# A nanobody against Rhodospirillales acylphosphatase

The starting design is a 117-residue nanobody (VHH) modelled against the helices and neighbouring loops of an acylphosphatase from Rhodospirillales. The structures and all effects on binding described here come from computer prediction, not from measurement. Residues are numbered sequentially along each chain, without an antibody numbering scheme.

Target sequence: MSARRIVISGKVQGVWYRAWTMSEANKRGLKGWVRNLATGEVEALFAGPVTRIEEMVDLCRQGPPLAKVTGIESFDADEPDENGFHQWPDA

Starting design: QVQLQESGGGLVQAGGSLRLSCKASGITFSNYYMTWYRQAPGKERELVALIFDSGLANTVDSVKGRFTISRDNVQNTVYLEMNNLKPEDTAVYYCNALLLLLRISYWGQGTQVTVSS

Predicted structure:
Amino acid sequence: MSARRIVISGKVQGVWYRAWTMSEANKRGLKGWVRNLATGEVEALFAGPVTRIEEMVDLCRQGPPLAKVTGIESFDADEPDENGFHQWPDA
Amino acid sequence: QVQLQESGGGLVQAGGSLRLSCKASGITFSNYYMTWYRQAPGKERELVALIFDSGLANTVDSVKGRFTISRDNVQNTVYLEMNNLKPEDTAVYYCNALLLLLRISYWGQGTQVTVSS
Repeated sequence: MSARRIVISGKVQGVWYRAWTMSEANKRGLKGWVRNLATGEVEALFAGPVTRIEEMVDLCRQGPPLAKVTGIESFDADEPDENGFHQWPDA
Repeated sequence: QVQLQESGGGLVQAGGSLRLSCKASGITFSNYYMTWYRQAPGKERELVALIFDSGLANTVDSVKGRFTISRDNVQNTVYLEMNNLKPEDTAVYYCNALLLLLRISYWGQGTQVTVSS
């Protein structure tokens, strides 16, 4: 069980990115969260098996059809306290 | 032999309603994201509405509150309910099926929607 935090840049807000992230993360049984950042990025944390996290991050490079991802920064993270995958308030 | 067949287009007065359908065959429909796009003469094709394989539905702001996308995984069909139609909605409407993980997509042939003032 691992955790990964990413920051996704590009045209990623207002394109249903967070709703899409929740749907795809739930299919993979990942714990974590997703939120919009005031600077225009989407931030997410995924916790679970490494192979599922890597699959999810690869999907994030594509994003939902309206998204235009220009970059992803990746950071190691601690596992979240809560079960499930949640949409957090904007930061 | 994947096939997406749109239907339900036609000529309608402004303020009227239409319901588009797109029947899919040759795919495991429940695994696909289904999308309606439209293309007006001289314009690029644009996304109008998207429904995830989970059933979560989304519409672009220009048609929000007027268009509703839905799917029936038993009938392998995606729908676009279009209400309060405006002349700027005039376009060929295309259905698209996307298998996200493999990045495979298929297109229908399109159905014409014409909204007269």

The binder's CDR1 and CDR2 lie against the target helix carrying Ala19, Trp20, Ser23, Glu24 and Lys27. CDR3 reaches a second helix at the target's Leu59 and Gln62. CDR2 and the framework residues Leu47 and Val60 also cover a patch of target loops formed by Trp16, Pro65 and Leu66.

Each design below is made from, and compared with, the working design, meaning the best one so far.

## 1. Tyr33Met + Arg103Tyr

Tyr33 in CDR1 hydrogen-bonds to the target's Trp20 and Glu24 and rests against Trp20. Arg103 in CDR3 lies along the target's Gln62 and hydrogen-bonds to it.

The pair is predicted to weaken binding greatly and is dropped. No reliable binding arrangement emerges. Methionine lacks the ring and hydroxyl of tyrosine, which may matter, but either replacement could be responsible.

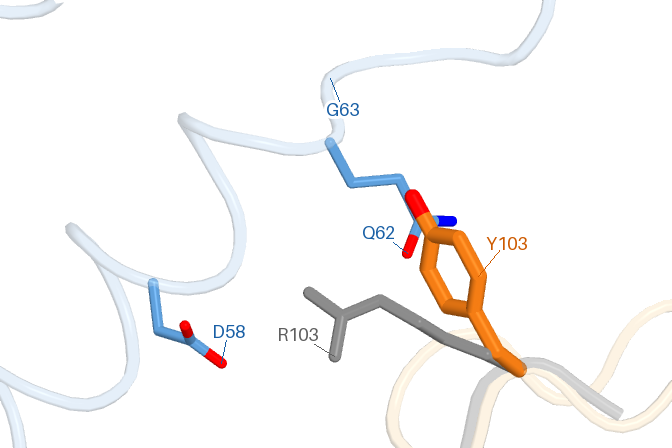
Arg103Tyr laid onto the earlier pose near the target's Asp58, Gln62 and Gly63, with the old side chain gray, the new one orange and target residues blue. Here and below, any dashes link polar atoms that lie close in one sampled model; the discussion ignores those that don't recur across predictions.

## 2. Leu98Ile

Leu98 in CDR3 only grazes the target's Gln62 and Pro65.

With isoleucine the binder is predicted to bind worse, so leucine stays. Ile98 sits against Pro65, while the binder's Leu100 gains a backbone hydrogen bond to Gln62 and loses touch with Glu24. Branching next to the backbone may shift the loop, though these contacts do not clearly explain the decline.

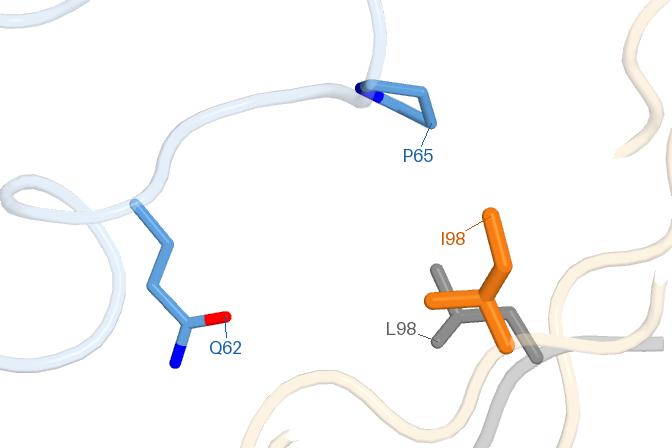
Leu98Ile beside the target's Gln62 and Pro65.

## 3. Ser54Tyr + Arg103Lys

Ser54 in CDR2 hydrogen-bonds to the target's Ser23, and Arg103 touches and hydrogen-bonds to its Gln62.

This design is predicted to bind far worse and is set aside. Tyr54 hardly meets Ser23, and Lys103 keeps the contact with Gln62 without the hydrogen bond. Losing these polar links is a plausible cause, but the two effects cannot be separated.

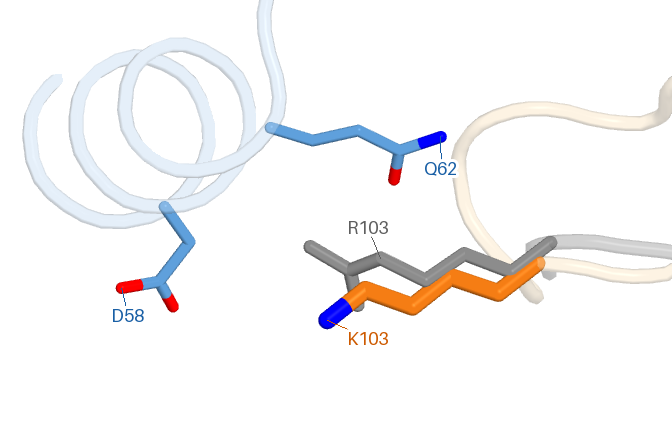
Arg103Lys with the target's Asp58 and Gln62.

## 4. Asn58Ile

The binder's Asn58, in CDR2, rests on the target's Trp16.

Isoleucine is predicted to weaken binding, and the working design is unchanged. Ile58 still touches Trp16, but the binder's Leu47 and Leu50 come away from that ring and its Phe52 leaves Ala19. The branched shape probably disturbs how its neighbours fit, outweighing any benefit from a more hydrophobic side chain.

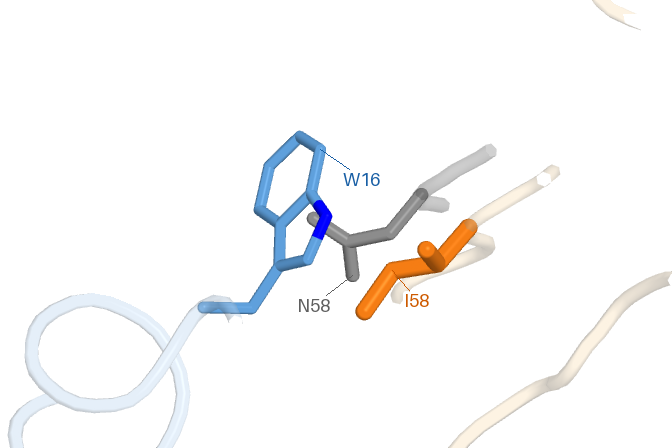
Asn58Ile next to the target's Trp16.

## 5. Phe52Leu + Ser105Asn

Phe52 in CDR2 lies across the target's Ala19, Trp20 and Ser23. Ser105 in CDR3 has no lasting contact with the target.

Together the replacements are predicted to strengthen binding, and both enter the working design. Leu52 touches only Trp20, and Asn105 remains off the interface. The binder's Leu100 gains a backbone hydrogen bond to Gln62 and leaves Glu24, but that also happens in design 2, so it is not a sufficient explanation. The smaller leucine may settle more easily against the helix, although neither replacement is tested alone.

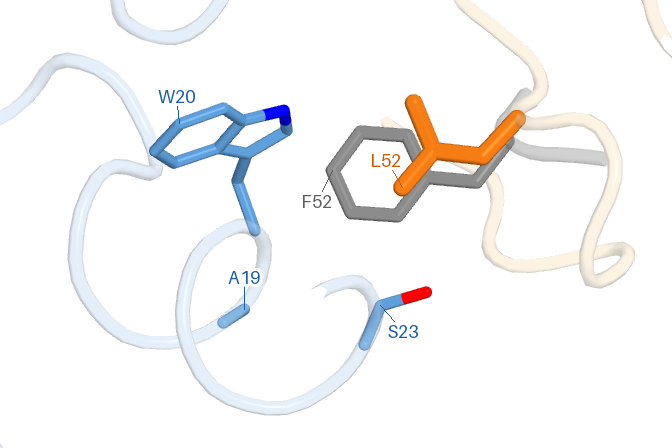
Phe52Leu with the target's Ala19, Trp20 and Ser23.

## 6. Ser54Thr + Leu99Ser

Ser54 supplies the hydrogen bond to the target's Ser23, while Leu99 in CDR3 makes no consistent contact.

The result is predicted to bind better and becomes the working design. Thr54 keeps the hydrogen bond and also leans on the target's Lys27, whereas Ser99 stays clear of the target. Threonine's extra methyl group plausibly adds packing while preserving the hydroxyl, but an indirect contribution from Ser99 is possible.

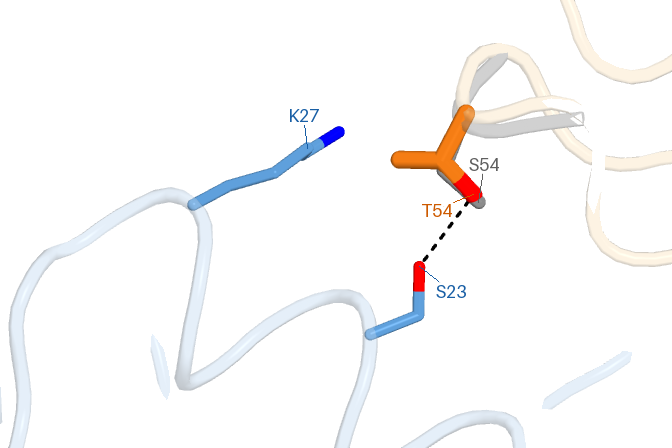
Ser54Thr beside the target's Ser23 and Lys27.

## 7. Leu52Met + Thr59Val

In CDR2, Leu52 sits against the target's Trp20 and Thr59 brushes its Trp16.

These replacements are predicted to weaken binding and are not kept. Met52 and Val59 touch the same residues as before, so the contacts offer no explanation. Methionine's greater flexibility or the loss of the threonine hydroxyl could be involved.

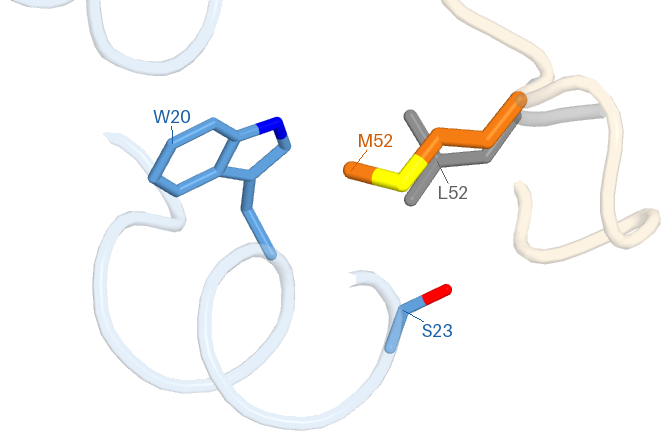
Leu52Met near the target's Trp20 and Ser23.

## 8. Thr59Ser

The binder's Thr59 has only marginal contact with the target's Trp16.

Serine leaves predicted binding essentially unchanged, and the working design keeps threonine. Ser59 skims Trp16 in the same way, suggesting that the methyl group contributes little at this edge of the interface.

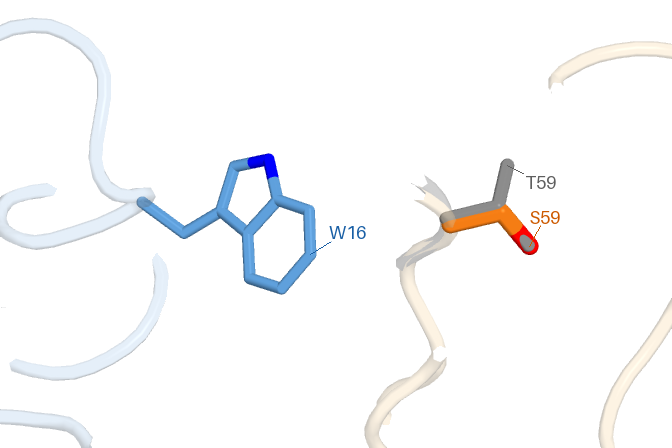
Thr59Ser near the target's Trp16.

## 9. Asp53Gly + Leu101Pro

Asp53 in CDR2 forms a salt bridge with the target's Lys27, while sitting close to the like charge of Glu24. Leu101 in CDR3 now rests on the target's Glu55 and Leu59.

The combination is predicted to bind much worse and is discarded. Gly53 makes no lasting contact, and Pro101 retains only Leu59. The binder's Thr54 leaves Lys27, and its Leu100 leaves Trp20 and Leu59. Tyr33 gains packing on Glu24 and Arg103 picks up a hydrogen bond to Gln62, apparently without compensating. The lost salt bridge and a loop reshaped by proline may both contribute.

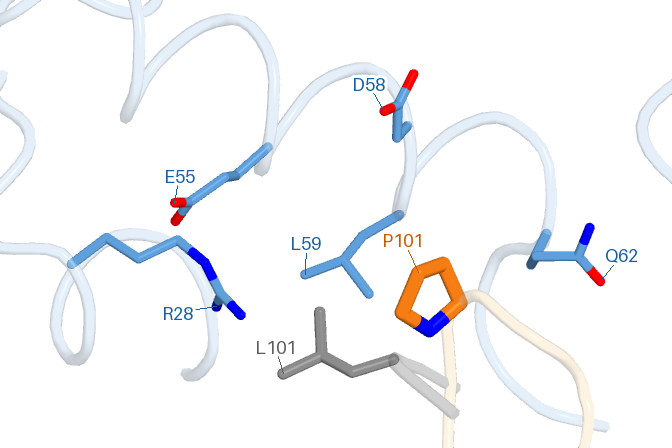
Leu101Pro among the target's Arg28, Glu55, Asp58, Leu59 and Gln62.

## 10. Asp53Gly

Here the only change is at Asp53, which lies near the target's Glu24 and pairs with its Lys27.

Glycine alone is predicted to weaken binding, so aspartate stays. Gly53 has no stable contact, although the binder's Tyr33 again packs against Glu24. The salt bridge seems to be worth more than relief from the nearby negative charge, and glycine may also loosen the loop. The decline is smaller than in design 9, suggesting that Leu101Pro adds a cost there.

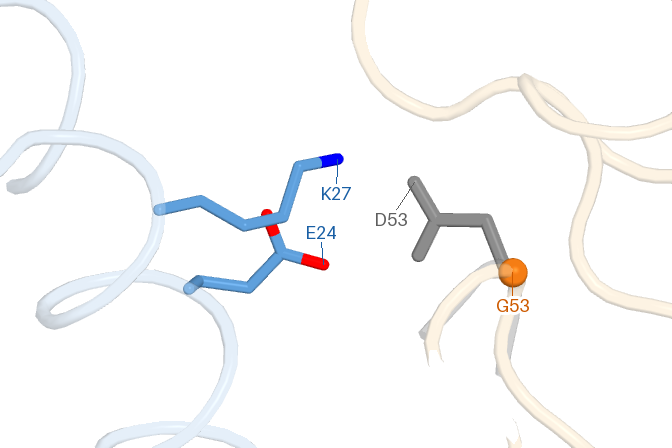
Asp53Gly with the target's Glu24 and Lys27.

## 11. Tyr33Trp + Leu52Arg

Tyr33 and Leu52 both lie against the target's Trp20, and Tyr33 hydrogen-bonds to Trp20 and Glu24.

Replacing both is predicted to weaken binding severely, and neither change is carried forward. The complex has no dependable modelled arrangement. A bulkier ring without the hydroxyl and a charge on a hydrophobic contact could each disrupt this area.

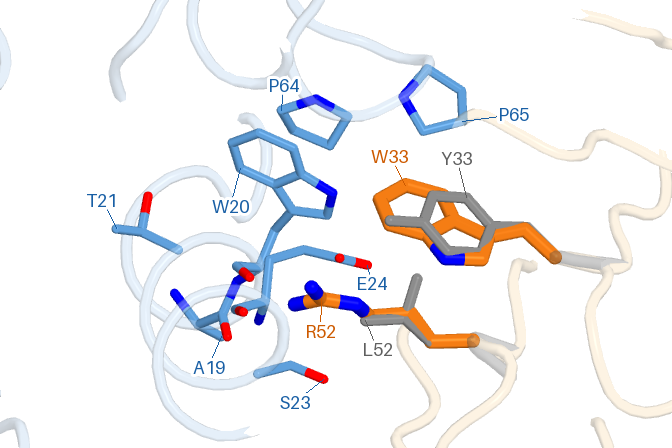
Tyr33Trp + Leu52Arg laid onto the earlier pose, with target residues including Trp20, Ser23, Glu24 and Pro65.

## 12. Leu50Trp

Leu50 in CDR2 contacts the target's Trp16 and Pro65.

With tryptophan the design is predicted to bind far worse, and leucine is retained. Trp50 reaches the same residues, but the binder's Leu47 and Val60 lose Trp16 and its Arg103 loses Gln62. The large ring probably holds the surrounding surfaces apart.

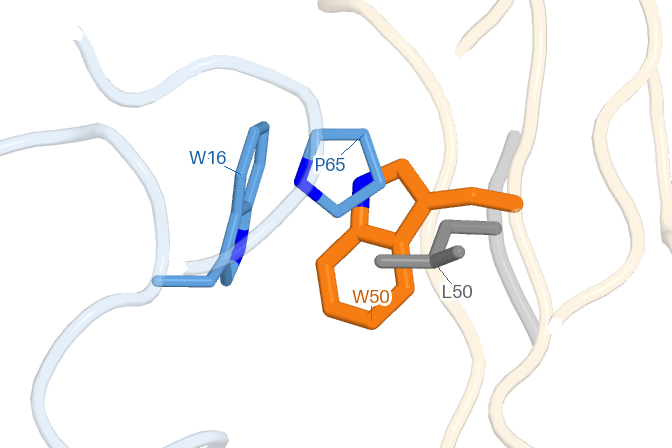
Leu50Trp with the target's Trp16 and Pro65.

## 13. Tyr33Arg + Thr54Phe

Tyr33 hydrogen-bonds to the target's Trp20 and Glu24 and packs against Trp20. Thr54 hydrogen-bonds to Ser23 and touches Lys27.

This pair is predicted to weaken binding sharply and is left behind. No trustworthy placement of the binder is found. Both replacements remove a hydroxyl used at the interface, and the result resembles the earlier designs that lose Tyr33 or put a ring at position 54. Neither can be blamed alone.

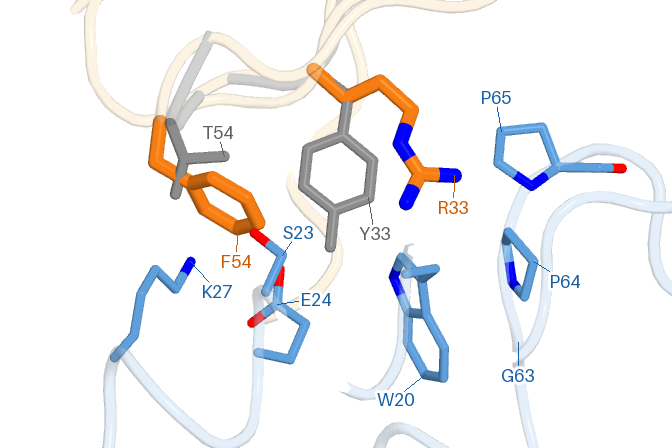
Tyr33Arg + Thr54Phe laid onto the earlier pose, with target residues including Trp20, Ser23, Glu24 and Lys27.

## 14. Leu50Arg

Leu50 occupies the hydrophobic patch at the target's Trp16 and Pro65.

Arginine is predicted to bind far worse here and is not adopted. The binder takes up a different pose, with Arg50 forming salt bridges to the target's Glu41 and Glu73 and lying against Glu73 and Phe75. The original patch likely cannot accommodate a long, charged side chain, and the new salt bridges do not make up for the move.

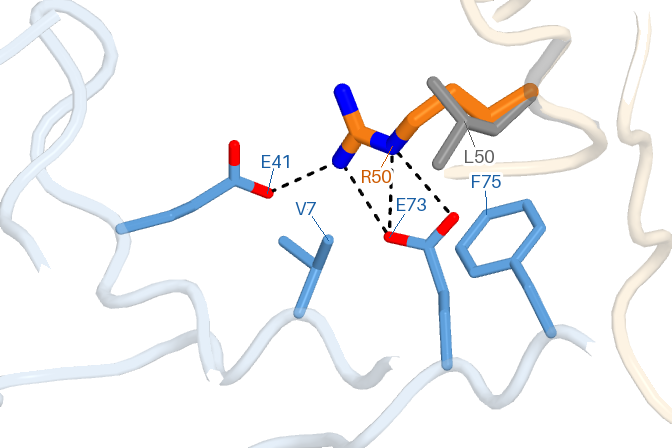
Leu50Arg with the old binder laid onto the new pose, near the target's Val7, Glu41, Glu73 and Phe75.

## 15. Asp53Trp

Asp53 holds the salt bridge to the target's Lys27, close to Glu24.

The replacement is predicted to weaken binding greatly, so the working design stands. Trp53 lies on Glu24 and Lys27 but cannot form a salt bridge, and the binder's Thr54 loses its contact with Lys27. Since glycine costs less, bulk probably adds to the penalty for removing the charge.

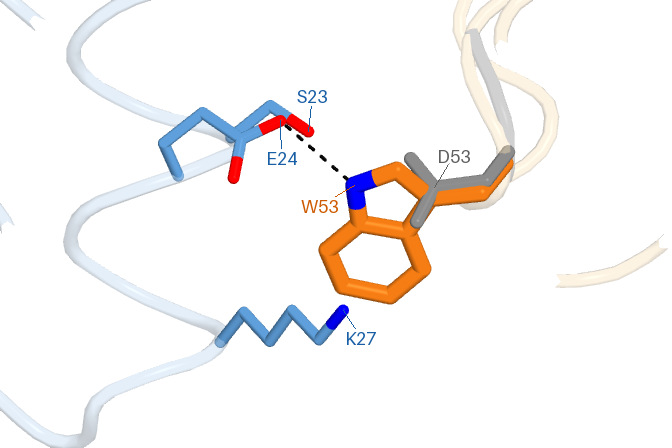
Asp53Trp beside the target's Ser23, Glu24 and Lys27.

## 16. Asn58Phe

The binder's Asn58 still rests on the target's Trp16.

Phenylalanine is predicted to strengthen binding and joins the working design. Phe58 keeps the contact with Trp16 and extends to the target's Ala19, while the binder's Leu47 and Leu50 stay on Trp16. Given the result with isoleucine in design 4, a flat ring with longer reach seems to matter more than hydrophobicity alone.

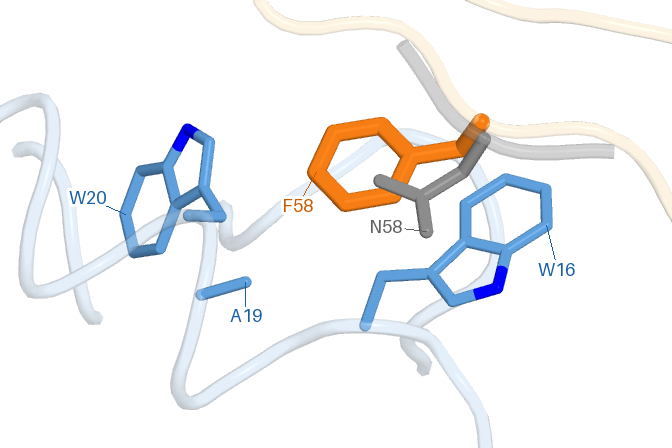
Asn58Phe with the target's Trp16, Ala19 and Trp20.

## The final design

Design 16 is the best overall, carrying Phe52Leu + Ser54Thr + Asn58Phe + Leu99Ser + Ser105Asn. It is predicted to bind far better than the starting design, and its interface is modelled with confidence.

Final design: QVQLQESGGGLVQAGGSLRLSCKASGITFSNYYMTWYRQAPGKERELVALILDTGLAFTVDSVKGRFTISRDNVQNTVYLEMNNLKPEDTAVYYCNALSLLLRINYWGQGTQVTVSS

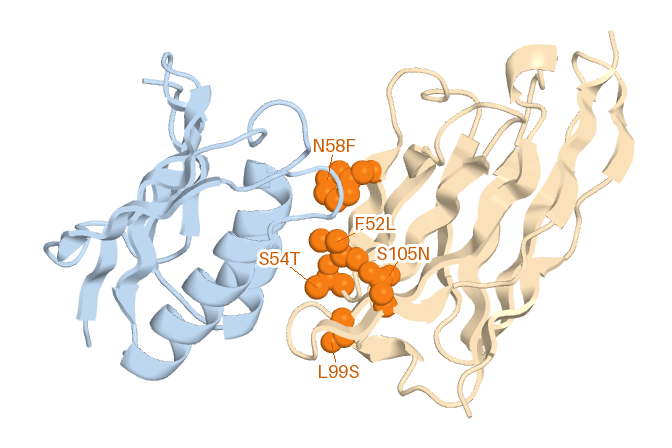
The whole final complex, with the target pale blue, the binder pale orange and side chains that differ from the start shown as orange spheres.

## What this target wants from a binder

Around the target's Trp16, the predictions favor closely fitted hydrophobic side chains: leucine at binder position 50 and phenylalanine at 58, supported by Leu47 and Val60. Tryptophan or arginine at 50 and isoleucine at 58 are disfavored. Binder position 59 accepts serine as readily as threonine.

Along the helix carrying the target's Trp20, the predictions favor tyrosine at binder position 33 for Trp20 and Glu24, leucine at 52 for Trp20, aspartate at 53 for Lys27, and a small hydroxyl-bearing residue at 54 for Ser23, with threonine preferred. The evidence for 33, 52 and 54 comes only from paired replacements. It argues against replacing Tyr33 or placing a ring at 54, while single replacements argue against glycine or tryptophan at 53.

On the second helix, the favored design uses Leu100 and Leu101 to cover the target's Leu59, with the Leu100 backbone hydrogen-bonded to Gln62. Its Arg103 lies along Gln62 and forms a salt bridge with the target's Asp58. Isoleucine at binder position 98 is disfavored, as, less certainly, is proline at 101. Overall, the predictions favor added packing that leaves neighbouring contacts, hydrogen bonds and salt bridges in place.